Interviewer: The target is an RNA binding protein: MDILGYVVQQRVVINLKSGTAVMGVVTAKKRTFCIVRDAEVVEPGAHPVRADGEVLIERADIDYIQLPERR

The starting binder is a nanobody: QVQLVESGGGLVQAGASLRLSCAASGSTSGGYTYYMGWYRQAPGKQRELVAAININSGSTNYADSVKGRFTISRDRAKNMVYLQMNSLKPEDTAVYYCNFIAVNYEGYSESWGQGTQVTVSS

Here is the predicted structure of the unmutated complex.
């Protein structure tokens, strides 16, 4: 079981090693990347940008993934 | 509902240094990743980025016009960010605004301070 398989079909915040945050739904995982839809991207000093379509994120660029608290 | 309070502005002569502080208080619903930054606006001009930082990672972004002179830093324990402004020039004269962005899985929220005046005389 890998980290991307755990989050497929869930809305998450993906924190990249660069300091960029991507919020959205992980719709699929591939060997070296994942696919995120309904995404918004946040970077230091820039207003959040909604991404049309799909955002592909390399596994190697991911620092950690935050999930919502379940209750 | 994050409240931002800026301090440290004032009147200084060219070549001087000044340190701005921004205190963040309150809470965001379910926020996970936080960004803070400084923007400035001179009369008759558009608000522009000065410096910003990812509070969680420490990653920074600076406007080209301030690189090498200004440094943004954070104190996570005090929920503070600072802007150290060295080698100030008259063109740095502006109202400086603190900005806060909180990101969670549902979206983001953005807050602005009321601004602090920095005036650099020749």
């Amino acid at each position: 079981m890998d980290i991307l398989g755990y989050v497929v079909q869930q809305r998450v915040v993906i924190n990249l090693k660069s300091g960029t945050a991507v919020m959205g739904v992980v719709t699929a995982k591939k060997r070296t990347f994942c696919i995120v839809r309904d995404a918004e991207v946040v970077e230091p000093g820039a207003h959040p940008v909604r991404a049309d379509g799909e955002v592909l994120i390399e596994r190697a660029d991911i620092d950690y993934i935050q999930l919502p608290e379940r209750r | 509902q994050v409240q931002l309070v800026e301090s440290g502005g004032g009147l200084v002569q060219a070549g001087a240094s000044l340190r701005l502080s921004c205190a963040a208080s309150g809470s965001t619903s379910g926020g996970y990743t936080y960004y803070m930054g400084w923007y400035r606006q001179a009369p008759g001009k558009q608000r522009e980025l000065v410096a910003a930082i990812n509070i969680n990672s420490g990653s920074t972004n600076y406007a080209d016009s301030v690189k090498g002179r200004f440094t943004i830093s954070r104190d996570r324990a005090k929920n503070m960010v600072y802007l150290q402004m060295n080698s100030l020039k008259p063109e740095d004269t502006a109202v400086y605004y603190c900005n806060f962005i909180a990101v969670n899985y549902e979206g983001y929220s953005e807050s602005w301070g009321q601004g602090t005046q920095v005036t650099v005389s020749s």

Where do they meet?

Designer: On the target's strands and adjoining loops, notably K17 to G19 and E43 to P48. All three of the nanobody's binding loops, the CDRs, take part, along with some framework. Numbering runs sequentially along each chain. Every structure and binding effect here is computed, not measured.

Interviewer: In the binder's CDR1, T33 hydrogen-bonds to target N15 and Q66. What does T33Y do?

Designer: It is predicted to weaken binding greatly, leaving no reliable pose. Tyrosine is probably too long to reproduce threonine's close polar contacts.

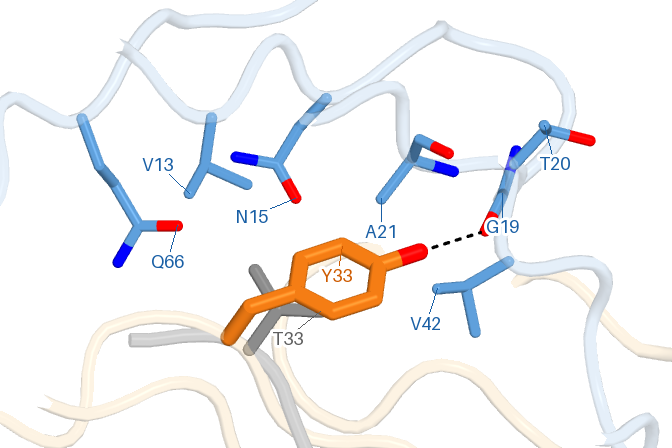
T33Y, with the old side chain gray, the new one orange, and target residues including N15 and Q66 blue. Only one of the repeated predictions is pictured each time, with dashes for its possible hydrogen bonds; the discussion ignores those that don't recur across predictions.

Interviewer: Binder G31, also in CDR1, has no steady contact. What about G31N?

Designer: It is predicted to be harmless, with no clear gain, so the starting design remains the current lead. Asparagine only grazes target Q66.

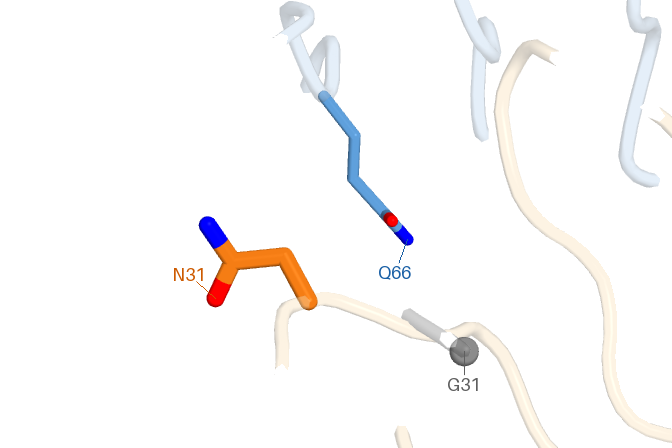
G31N beside target Q66, with the old binder laid onto the new pose.

Interviewer: In CDR3, binder Y105 rests against target R11, V12 and P68. How does Y105K fare?

Designer: The substitution is predicted to be harmful. Its pose is uncertain, but lysine loses the ring and may bring positive charge near target R11.

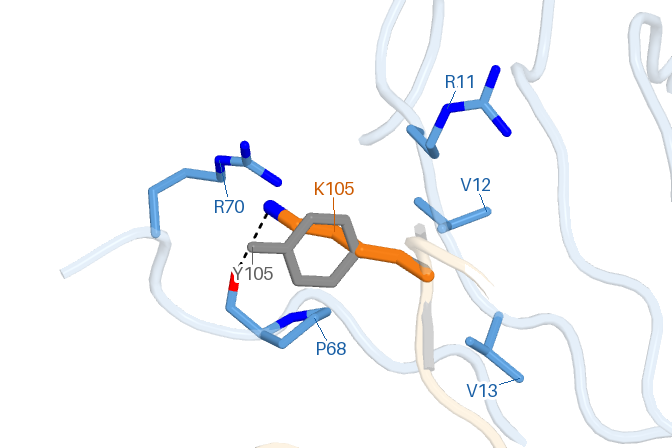
Y105K with target R11, V12, P68 and R70.

Interviewer: And Y105L, at the same patch?

Designer: That is predicted to weaken binding sharply, with no dependable pose. Hydrophobicity alone seems insufficient; the patch may need tyrosine's flat ring and reach.

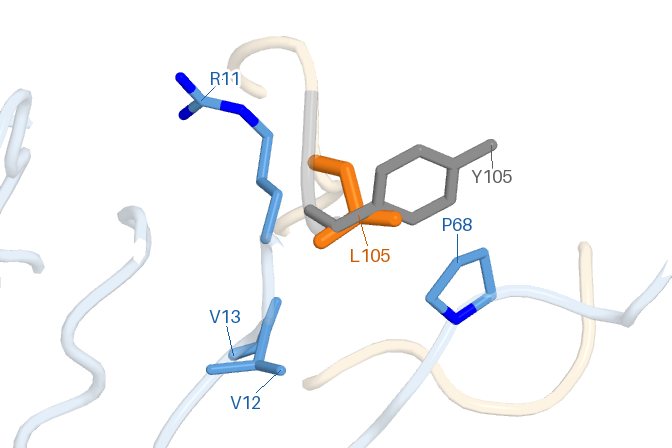
Y105L with target R11, V12 and P68.

Interviewer: Binder I101, in CDR3, lightly touches target V42, A46 and P48. What happens with I101R?

Designer: Binding is predicted to weaken. The complex is not clearly defined, though a long, charged side chain plausibly suits these nonpolar neighbors poorly.

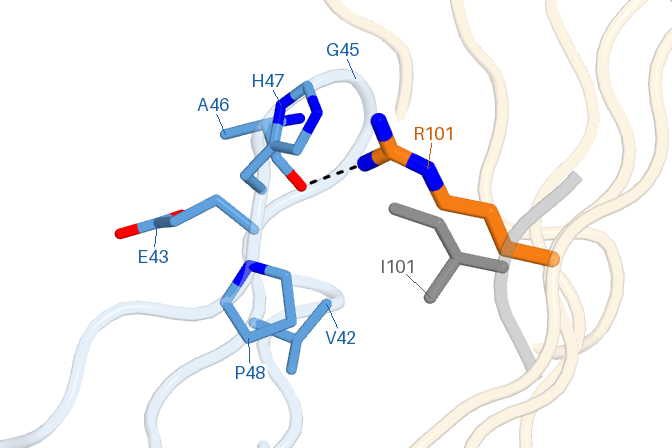
I101R with target V42, A46 and P48.

Interviewer: S57V/I101W/Y105D changes both those CDR3 positions, plus binder S57 in CDR2, which brushes target G19. The result?

Designer: This variant is predicted to be very harmful and cannot be placed reliably. Losing the binder's Y105 ring may contribute, but the three effects cannot be separated.

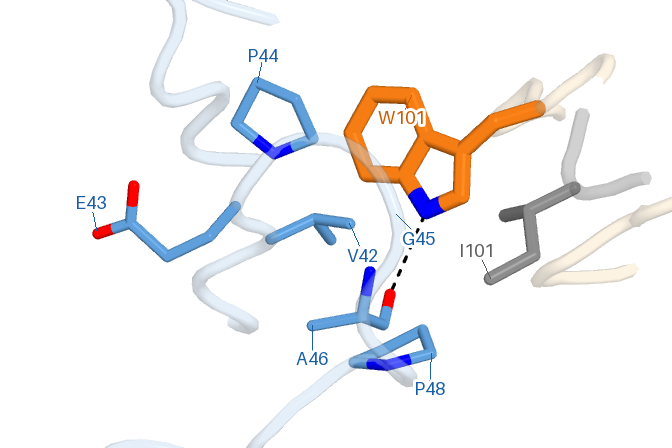
I101W with target V42, P44, A46 and P48.

Interviewer: Binder I53, in CDR2, just reaches target P44. What about I53W?

Designer: It is predicted to weaken binding. No trustworthy pose shows why, though tryptophan's bulk might distort CDR2.

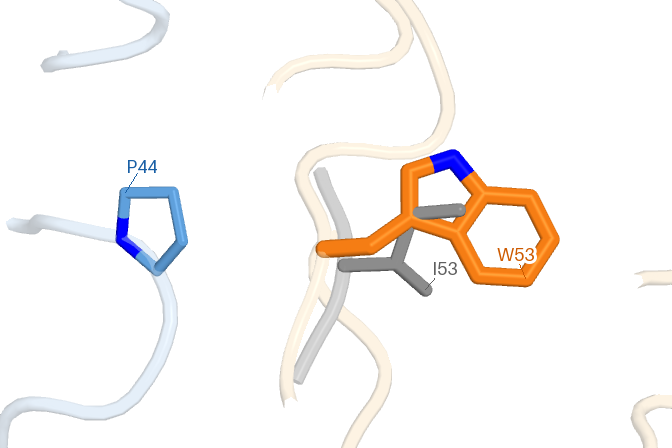
I53W beside target P44.

Interviewer: In the binder's CDR2, A52 lies against target P44 and N54 hydrogen-bonds to the backbone of target G19. In CDR3, Y108 meets target E40 and P48. What does A52M/N54L/Y108L do?

Designer: Together they are predicted to weaken binding severely, and the pose is unresolved. Crowding, the lost hydrogen bond or the lost ring could each be responsible.

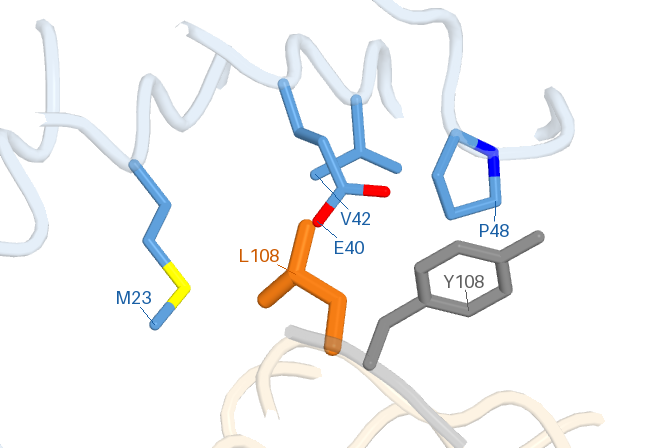
Y108L with target M23, E40, V42 and P48.

Interviewer: Binder Y32 skims target Q66, binder T33 bonds to target N15 and Q66, and binder G107, in CDR3, grazes target M23 and E40. How about Y32T/T33I/G107M?

Designer: The combination is predicted to be very harmful, with no settled pose. Isoleucine lacks threonine's hydrogen-bonding hydroxyl, which is one possible cause among the three changes.

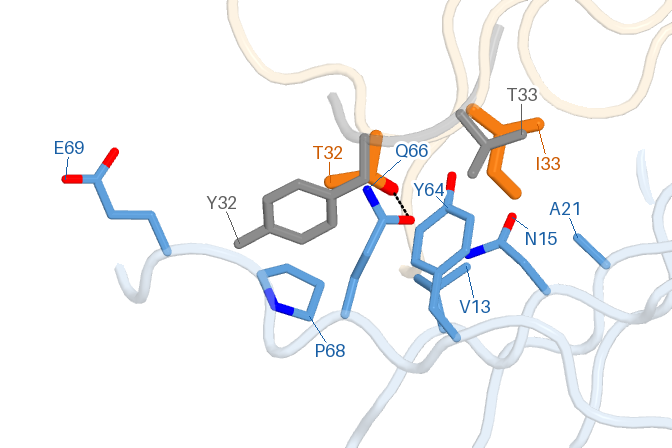
T33I and Y32T with target N15, Y64 and Q66.

Interviewer: In CDR2, binder S59 hydrogen-bonds to the backbone of target S18. And S59I?

Designer: It is predicted to strengthen binding, and this variant becomes the current lead. Isoleucine gives up the hydrogen bond and nestles against target S18 and G19. Covering that loop apparently outweighs a bond for which water can compete.

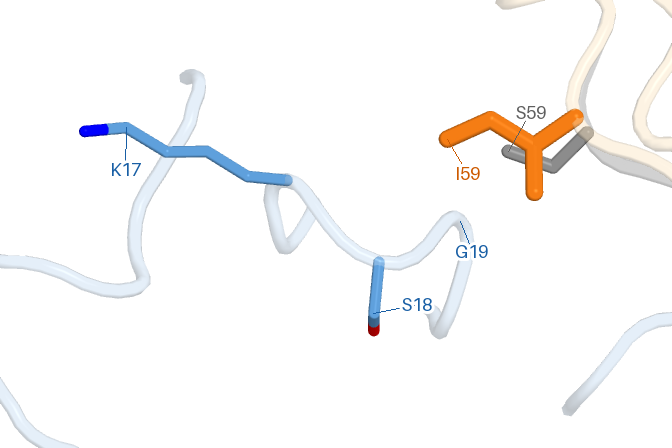
S59I with target K17, S18 and G19.

Interviewer: In that lead, binder E110 in CDR3 hydrogen-bonds to target H47. What does E110D do?

Designer: The substitution is predicted to be harmful. Aspartate keeps the charge but hardly reaches target H47, probably because it is one carbon shorter.

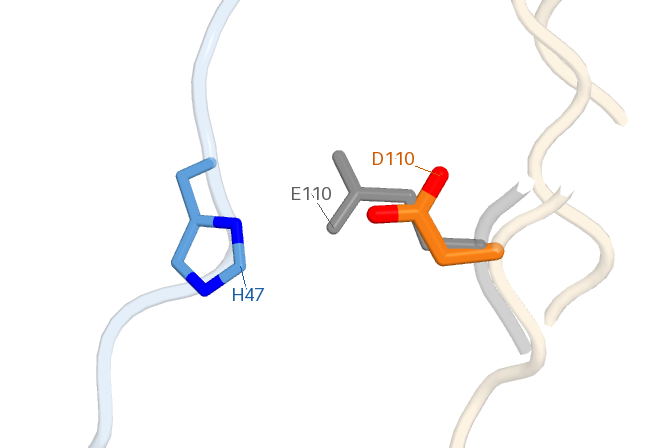
E110D beside target H47.

Interviewer: Binder G107 now brushes only target M23. What about G107L?

Designer: Binding is predicted to weaken greatly, and no credible pose emerges. The position may lack room for a large side chain or need glycine's backbone flexibility. Either would also fit the variant containing G107M.

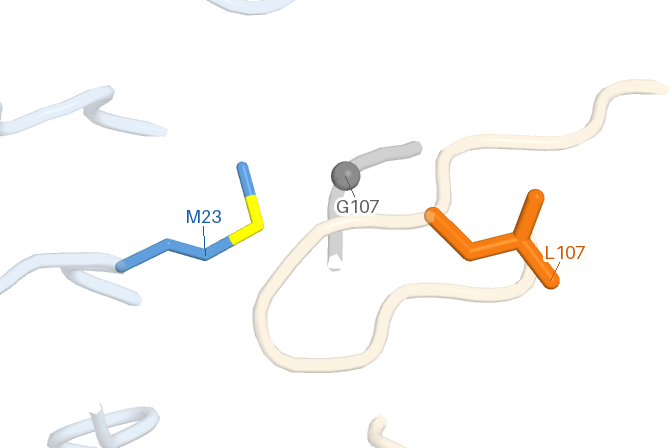
G107L beside target M23.

Interviewer: Binder S57 still has only its glancing contact with target G19. How does S57Q fare?

Designer: It is predicted to be helpful and joins S59I in the current lead. Glutamine hydrogen-bonds to target D63 and the backbone of target L16. Its longer side chain seems to reach partners that serine cannot.

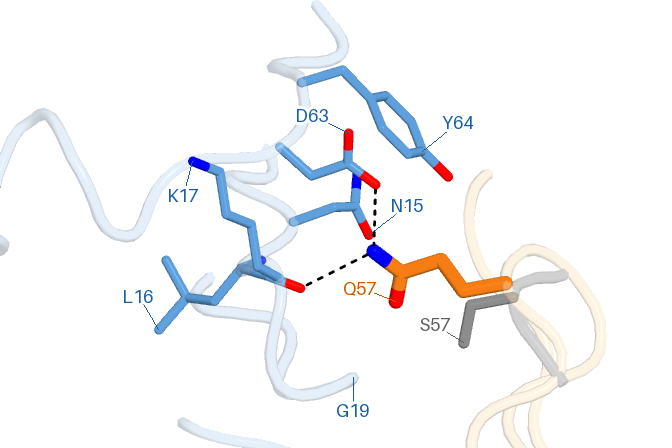
S57Q with target L16, G19 and D63.

Interviewer: In CDR3, binder V103 sits against target V13, M23 and V42. And V103T?

Designer: That is predicted to weaken binding. Threonine keeps contact with target M23 and V42 but loses V13. Its shape resembles valine's, so the likely cost is putting a hydroxyl into a hydrophobic patch.

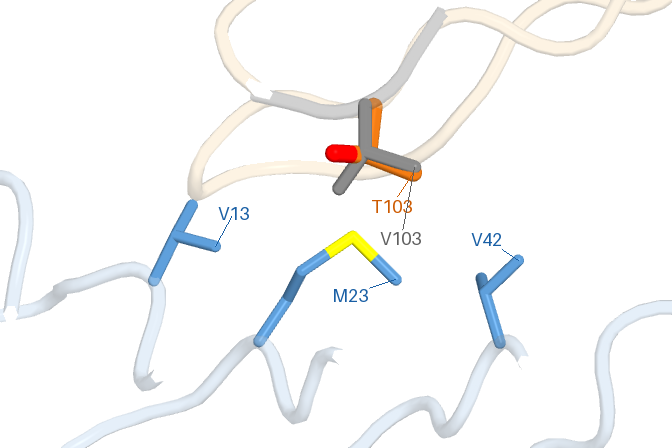
V103T with target V13, M23 and V42.

Interviewer: Binder Q57 bonds to target L16 and D63, binder I59 covers target S18 and G19, and binder Y108 lies against target M23, E40 and P48. What does Q57T/I59R/Y108F do?

Designer: This variant is predicted to be very harmful, and its placement is uncertain. Threonine is probably too short for glutamine's bonds, but the added charge or the missing tyrosine hydroxyl could matter too.

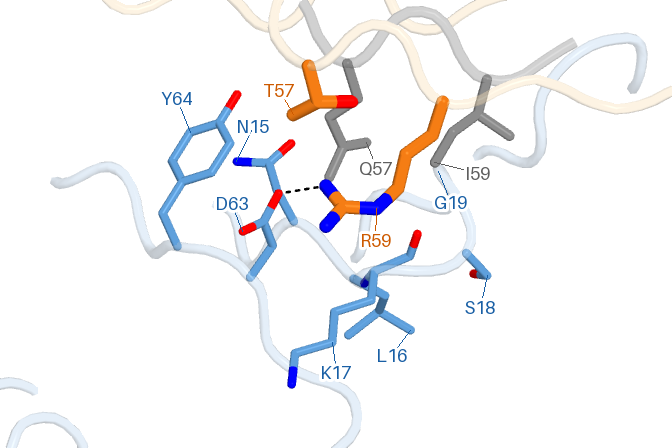
I59R and Q57T with target L16, S18, G19 and D63.

Interviewer: In CDR1, binder Y35 hydrogen-bonds to the target backbone at G19, A21 and V42, and presses against target A21, V42, E43 and P44. Binder G31 and I55, the latter in CDR2, have no steady contacts. What about G31N/Y35F/I55V?

Designer: The combination is predicted to strengthen binding and becomes the current lead. Binder F35 keeps the ring contacts without the hydrogen bonds, N31 grazes target Q66, and binder V55 has no steady contact. Perhaps the hydroxyl's bonds do not repay the cost of removing it from water. G31N alone is predicted to be neutral in the starting design, but no single substitution can be credited here.

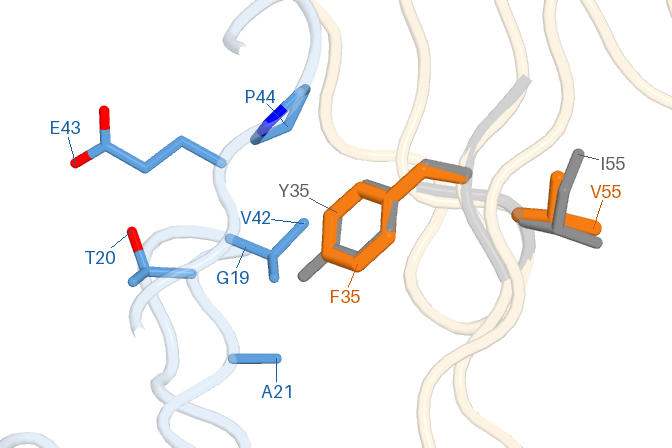
Y35F and I55V with target A21, V42, E43 and P44.

Interviewer: Which design is best overall?

Designer: That one, carrying G31N/Y35F/I55V/S57Q/S59I. It is predicted to bind far more strongly than the start, with a confidently modelled interface. Its sequence is: QVQLVESGGGLVQAGASLRLSCAASGSTSGNYTYFMGWYRQAPGKQRELVAAINVNQGITNYADSVKGRFTISRDRAKNMVYLQMNSLKPEDTAVYYCNFIAVNYEGYSESWGQGTQVTVSS

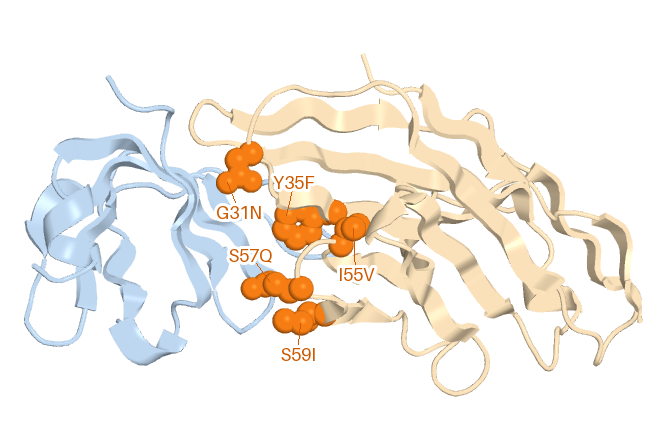
The final complex, with the target pale blue, the binder pale orange, and side chains that differ from the start as orange spheres.

Interviewer: What does this target want from a binder?

Designer: The predictions favor nonpolar contact at several binder positions: an aromatic ring at 35 against target A21 and V42 to P44, isoleucine at 59 over target S18 and G19, valine at 103 on target V13, M23 and V42, and tyrosine at 105 against target R11, V12 and P68.

They also favor polar side chains of suitable length: binder T33 for target N15 and Q66, binder Q57 for target L16 and D63, and binder E110 for target H47. Binder A52, N54 and Y108 seem worth keeping, though the evidence comes only from combined substitutions.

In the binder, they disfavor bulky replacements at 33, 53 and 107, arginine at 101, a hydroxyl at 103, losing the ring at 105, and shortening the side chain at 110.